# Designing a minibinder against UPF0311 protein TK50_14375

The target is the UPF0311 protein TK50_14375 from Actinomycetes, or possibly one domain of it. Its binding site combines strands, loops and a short helical stretch. All structures and binding effects described here were predicted by computation, and none was measured.

Target sequence: MDLEFEARCTAQLKSPLMVGAGPMGIRMVFQVVEGELSGPRIKARVVGAGADWVLVGSDNWARMDVRAQFETEDGAVLYAQYHGLIEMNDATVRALAEGTPTEFTDHYFRITPRLETGGEGYEWVNQALFVGQGRFLPGLGLEYEIYRIV

Starting design, a 93-residue helical minibinder: SSEELREVFEEMKEFVEELKEEIEENPDDGDNEDYRQLKQLRKQFERAEPKGISEAELLIMIIVAMMLVRENDKVFEKFYEIFEKFKRIIDEK

Predicted structure:
Amino acid sequence: MDLEFEARCTAQLKSPLMVGAGPMGIRMVFQVVEGELSGPRIKARVVGAGADWVLVGSDNWARMDVRAQFETEDGAVLYAQYHGLIEMNDATVRALAEGTPTEFTDHYFRITPRLETGGEGYEWVNQALFVGQGRFLPGLGLEYEIYRIV
Amino acid sequence: SSEELREVFEEMKEFVEELKEEIEENPDDGDNEDYRQLKQLRKQFERAEPKGISEAELLIMIIVAMMLVRENDKVFEKFYEIFEKFKRIIDEK
Repeated sequence: MDLEFEARCTAQLKSPLMVGAGPMGIRMVFQVVEGELSGPRIKARVVGAGADWVLVGSDNWARMDVRAQFETEDGAVLYAQYHGLIEMNDATVRALAEGTPTEFTDHYFRITPRLETGGEGYEWVNQALFVGQGRFLPGLGLEYEIYRIV
Repeated sequence: SSEELREVFEEMKEFVEELKEEIEENPDDGDNEDYRQLKQLRKQFERAEPKGISEAELLIMIIVAMMLVRENDKVFEKFYEIFEKFKRIIDEK
């Protein structure tokens, strides 16, 4: 089993809506303001609504639950749904607090995307499982490298 | 210690209450969603039980406060001082 690079994703978020501490953990909602996918077979940008319903557990790990959609340059719409896991180590904490970037090797930041479309030429995403790694960009920015499991 | 974490929590609570006055000094901020979210965060601090707050909760509240005020250098610096105090307490464990 191998990984093939498919796309780089960048995104900018708004400051979170604090749902706060509840029975499941600390819930926050980060709305997506803008984002782009760029890869050999996909060039697209975020359209419509999108958000991450983050849960921080008592173990001090953040768990992502994301839904968003992207429109390709040629007009296909890709629905994206993914979970993620972020280590809240010193590098992550300082990046979030200070709005400063990290490197991919500074933390455990992994995502498991699923993509779905009826768009011509992109149907291959429907029969693929994806994984990715993430890092922080300045402000409330994110960068993912996204790979297809082959 | 839990006593030191309670002191950080109380410091956060007091400073967030002070921000209510700063918001009132800028009455035409109706479109500032960050201030609205900061008001909601303040209400969550008011409702939280000091003995019931975890390290993770306090850390997240500090970080979110810093996200919400990042464009205001004066306010950000005060939260940064609280953040650094929190980090010292955790690192000494």

At the start, binder helix 2 lay along target K14–M18. Helix 3 bridged the strands around target I26 and the target helix at V93–A97, while helix 4 faced the charged target residues D90, R94 and E98. Each mutant was compared with the working design, meaning the best one so far. All mutations are in the binder.

## Helix 3 and its flanks

K51→G + A56→L + Y80→K + K87→L increased predicted affinity. Where alanine had only grazed the target, L56 rested on target I26 and V56, a plausible gain in buried nonpolar surface. K80 replaced a hydrogen bond to target E98 with a salt bridge, L87 gave up the salt bridge to target D90, and position 51 stayed clear of the interface. No single mutation could be credited, and all four entered the working design.

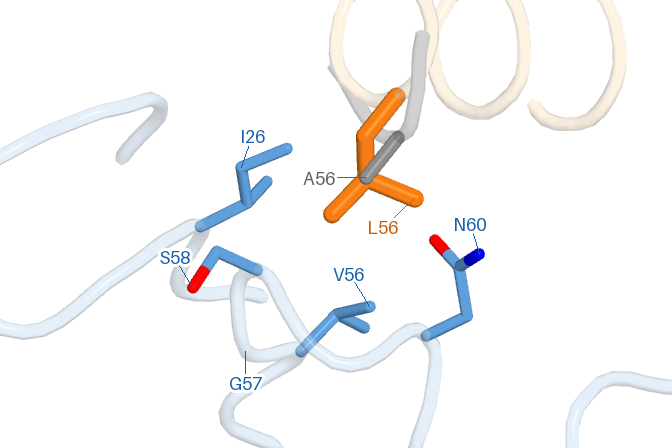
A56→L near target I26, V56 and N60, with the old side chain gray, the new one orange and target residues blue. In every panel, a dashed line is a polar contact in that particular model; the text follows the consensus of the predictions, so the two can differ.

E57→K + L59→Q + M67→I + F83→T ranked worse. I67 touched target S15, P16 and L140 but fell short of target F30 and L96, which methionine had reached. The small T83 lost the ring's packing on target V93 and R94, and K57 drew back from target I26. A new hydrogen bond from Q59 to target N60 apparently did not offset the thinner packing.

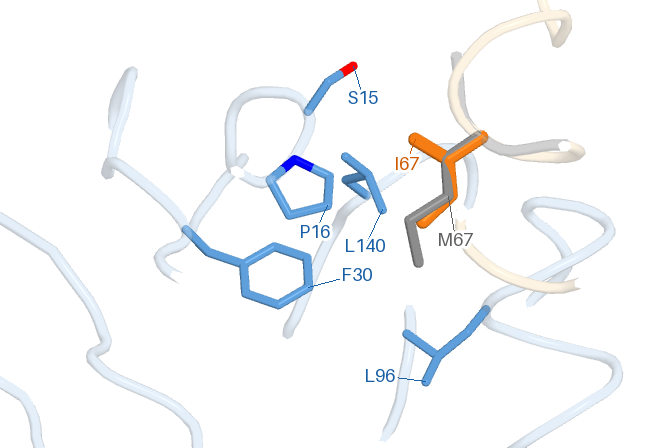
M67→I among target S15, P16, F30, L96 and L140.

E33→D + I63→L + L68→F + E84→D brought a predicted loss. I63 had spanned target V93, L96 and A97, whereas L63 kept only A97, suggesting that side-chain shape mattered here. D84 lost the salt bridge to target R94 in this model. D33 still paired with target K14, and F68 found no partner beyond target S15.

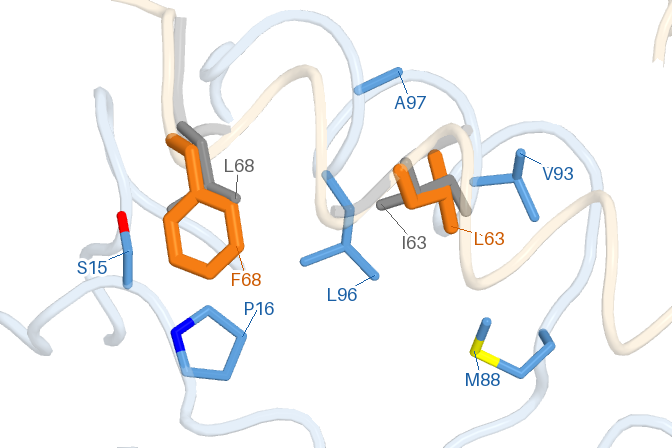
I63→L + L68→F with target S15, P16, V93, L96 and A97.

S2→K + Q37→L + I60→V + M67→I left predicted affinity about level. V60 let go of target M18 but held target I26, M28 and V56, while binder Q40 and Q44 picked up contacts with that methionine. I67 again sat toward target S15, L37 moved from target L17 to P16, and K2 was off the interface. The working design was kept.

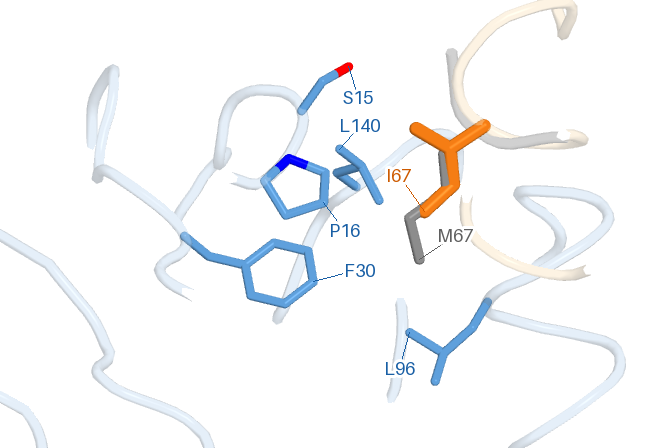
M67→I beside target S15, P16, F30, L96 and L140.

Predicted affinity decreased with Q37→H + E57→M + I60→L + F83→Y. M57 added contacts with target M18 and G20, while L60 lost the one with M18, and H37 stayed on target L17. Y83 no longer lay against target R94, and binder E84 lost its salt bridge to the same arginine. That disturbance may have outweighed the added packing.

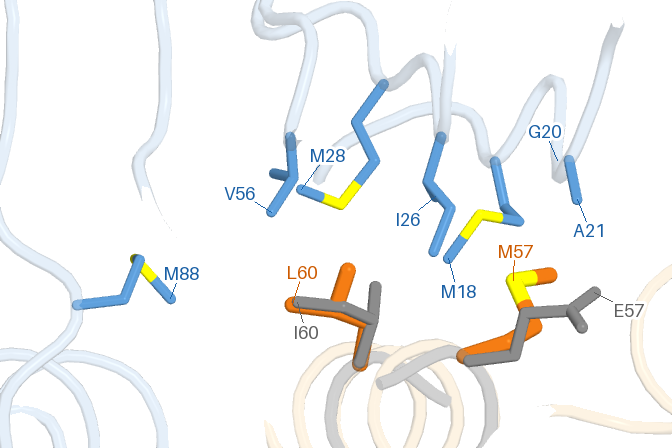
I60→L + E57→M near target M18, G20, I26, M28 and V56.

## Around target A97 and E98

L59→I + M66→I + F76→R + E84→I caused a large predicted loss. I59 and I66 kept their partners, target V93 and A97. However, R76 abandoned the phenylalanine's packing on target E98, and I84 could not pair with target R94. Binder R70 also lost its hydrogen bonds to the backbone of target L96, A97 and G139, so the damage seemed spread along this edge.

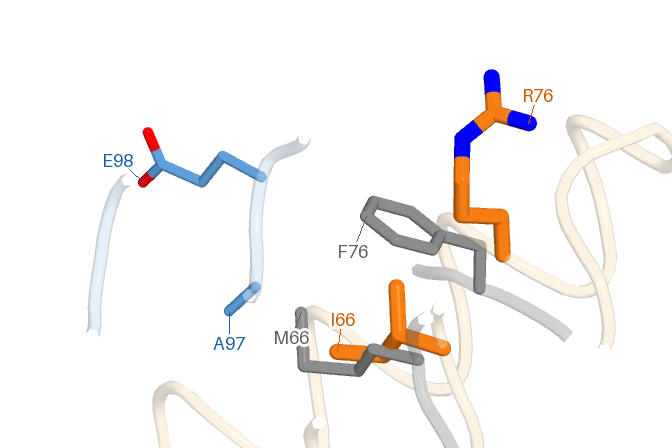
M66→I + F76→R next to target A97 and E98.

V64→L + M66→R + F76→I + K80→R also ranked far worse. L64 extended from target P16 to M18, and R66 added a hydrogen bond to the backbone of target A97. But neither I76 nor R80 held target E98, and binder M67 slipped off target F30 and L96. An arginine nearby was evidently no guarantee of a salt bridge.

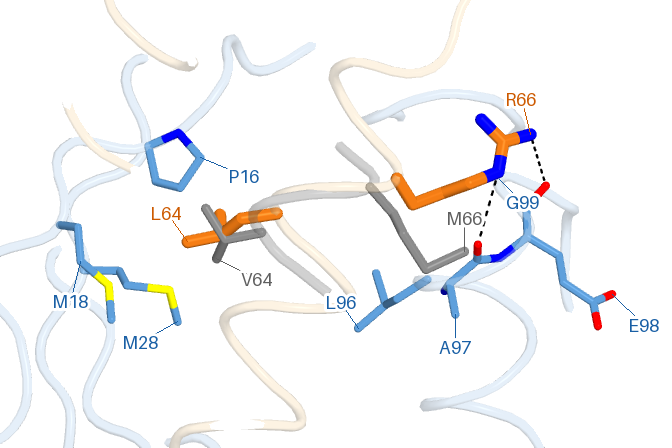
V64→L + M66→R with target P16, M18, A97 and E98.

## Helix 2 and the loop at R70

R6→Q + E21→K + Q37→L + L59→M ranked about the same and was not kept. Positions 6 and 21 had no steady target partner, and M59 took over leucine's contact with target V93. L37 lost the packing on target L17, but binder R36 formed hydrogen bonds to the backbone of target S15 and P16, perhaps compensating.

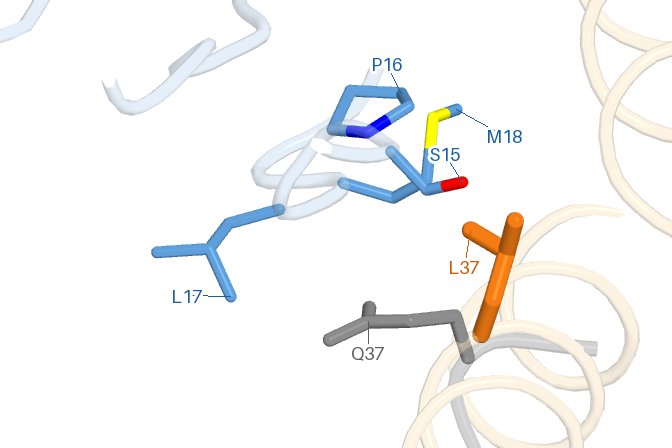
Q37→L along target S15, P16, L17 and M18.

Q37→S + R70→W + F76→Y + E84→Q lowered predicted affinity. W70 lay against target E98, G99, G139 and L140, but lacked the backbone hydrogen bonds arginine had supplied. S37 and Y76 only brushed the target, and the salt bridges from binder positions 80 and 84 both disappeared. Aromatic packing seemed a poor trade for these polar contacts.

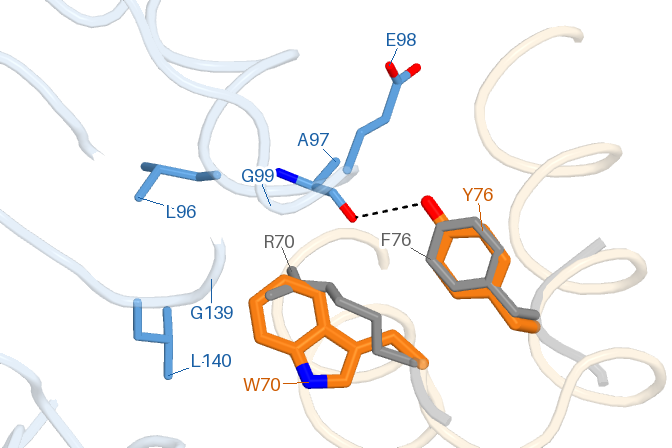
R70→W + F76→Y near target L96, A97, E98, G139 and L140.

With Q44→Y + E57→D + V64→K + R70→S, the predicted loss was large. The mutant could not be placed reliably on the target, so its contacts were unknown. Lysine where valine had met target P16 may have pushed a charge into a nonpolar patch, and serine was probably too short to replace R70's hydrogen bonds.

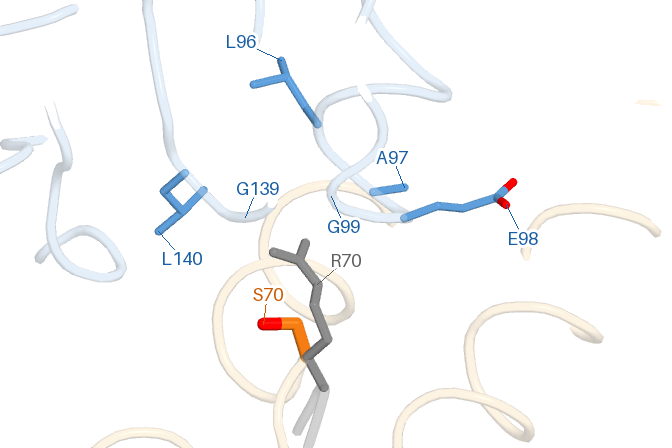
R70→S, with the mutant laid onto the earlier design's pose, near target L96, A97 and G139.

## The nonpolar contacts of helices 3 and 4

D34→I + L56→A + F83→R + D91→R ranked worse. Restoring A56 removed most of leucine's packing on target I26 and V56. R83 traded contacts with target V93, R94 and A97 for a salt bridge to target E98, while binder K80 lost its own. Neither I34 nor R91 held the target, so lost packing was a likely cause.

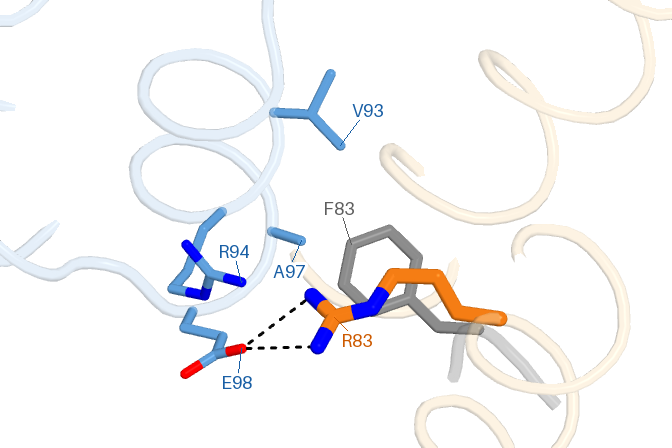
F83→R beside target V93, R94, A97 and E98.

D34→E + M66→F + M67→N + F76→R sharply decreased predicted affinity. N67 made hydrogen bonds with target S15 and L96 but no longer packed against target F30 or L96, and a polar amide probably suited this greasy spot poorly. F66 spread from target A97 onto E98 and G99, while R76 again lost E98. E34 had no steady partner.

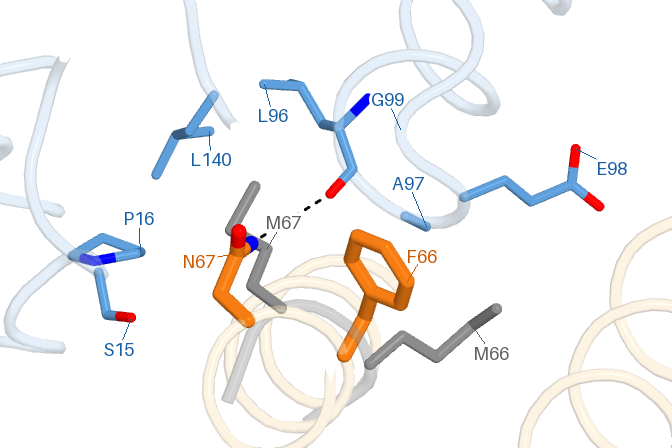
M67→N + M66→F with target S15, P16, L96, A97, E98 and L140.

Q40→N + V64→F + M67→I + E84→D gave a predicted gain. F64 covered target M18 as well as P16, and I67 settled on target S15, P16 and L140. D84 retained the salt bridge to target R94 this time. N40 made no steady contact, but binder Q37 gained hydrogen bonds to the backbone of target P16 and M18, and binder D34 gained one to target S15. Since I67 and D84 had both appeared in poorer mutants, the benefit seemed to depend on the combination. This became the working design.

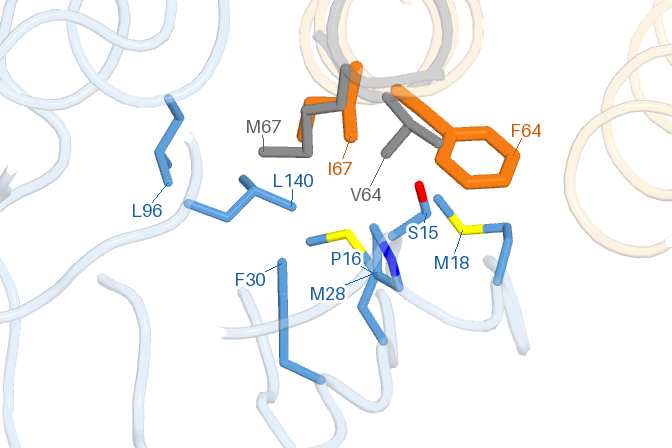
M67→I + V64→F against target S15, P16, M18 and L140.

## Along target S15–M18

Q37→L + L56→S + I60→V + F64→M ranked worse. Leucine could not make Q37's hydrogen bonds to the target backbone. S56 exchanged packing on target I26 and V56 for hydrogen bonds to target G57 and N60. V60 and M64 kept their predecessors' partners, which pointed tentatively to positions 37 and 56.

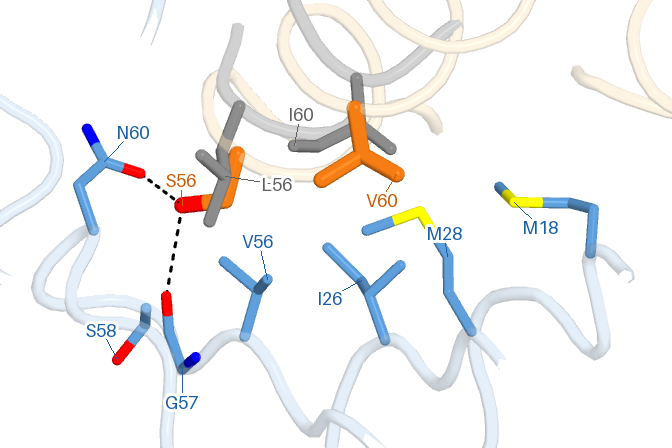
I60→V + L56→S near target I26, M28, V56, G57 and N60.

Predicted affinity decreased for D34→I + Q37→V + R47→K + L68→Y. The nonpolar I34 and V37 lost their predecessors' hydrogen bonds to target S15, P16 and M18, and binder E33 parted from target K14. New hydrogen bonds from K47 and Y68 to the backbone of target A21 and P16, respectively, apparently fell short of replacing them.

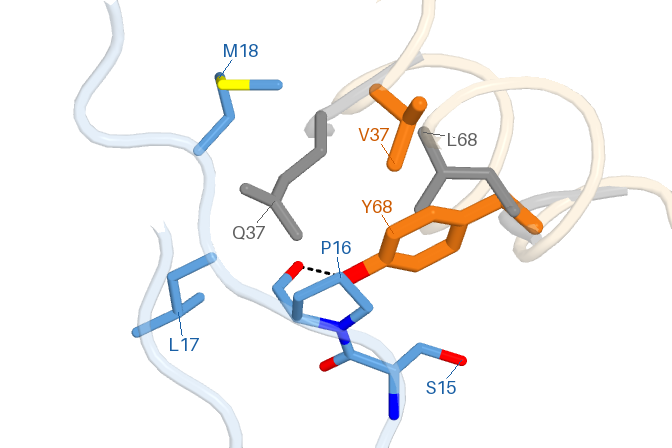
Q37→V + L68→Y along target S15, P16, L17 and M18.

G30→R + F64→A + L68→Y + F83→L produced no clear predicted change and was set aside. A64 gave up most of the ring's packing, L83 kept only target V93, and R30 stayed off the interface. Y68 again packed on and hydrogen-bonded to target P16, and binder I67 reached target L96. These additions may have compensated, but the contacts did not fully explain why losing two rings cost so little.

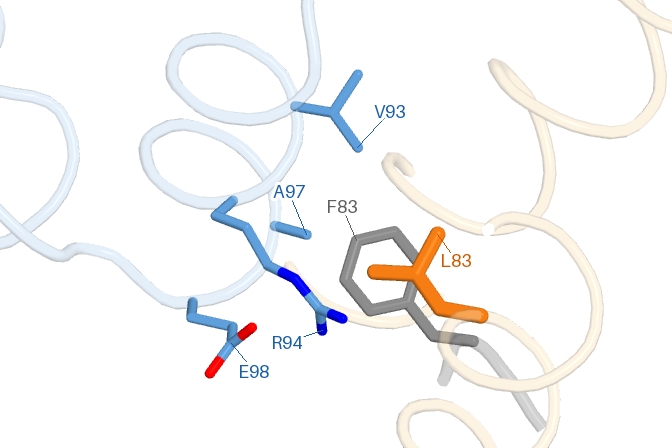
F83→L next to target V93, R94, A97 and E98.

## The whole interface

The best design carried Q40→N + K51→G + A56→L + V64→F + M67→I + Y80→K + E84→D + K87→L. It ranked far better than the start, with a confidently predicted interface.

Final sequence: SSEELREVFEEMKEFVEELKEEIEENPDDGDNEDYRQLKNLRKQFERAEPGGISELELLIMIIFAMILVRENDKVFEKFKEIFDKFLRIIDEK

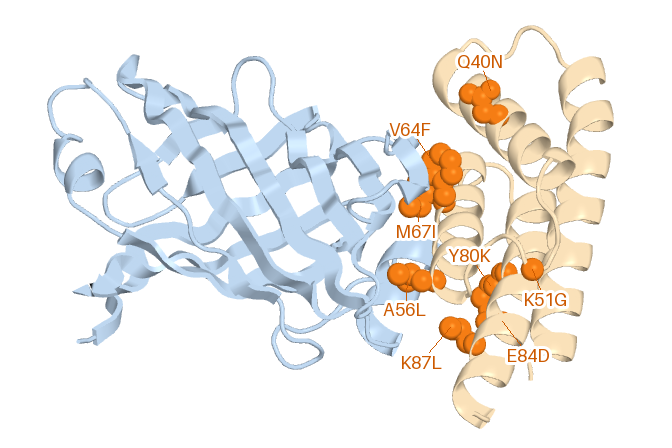
The final complex, with the target pale blue, the binder pale orange and side chains that differ from the start as orange spheres.

## What the site favored

The predictions favored a nonpolar face on binder helix 3: L56 and I60 on target I26 and V56, I63 on target V93, L96 and A97, and F64 and I67 around target P16. Position 67 accepted methionine or isoleucine, and bulk at 64 was dispensable in one combination. Binder position 83 suited phenylalanine or leucine against target V93.

Around that core, they favored binder E33 opposite target K14, hydrogen-bonding D34 and Q37 along target S15–M18, R70 in the loop, and an acid at 84 facing target R94. Binder M66 on target A97 and F76 on target E98 looked worth keeping: every mutant that replaced either ranked worse, although M66 was never changed without F76.

The predictions argued against a small residue at binder position 56, polar or charged residues at 64 and 67, and threonine, tyrosine or arginine at 83. Because mutations always came in groups, these preferences remained inferences.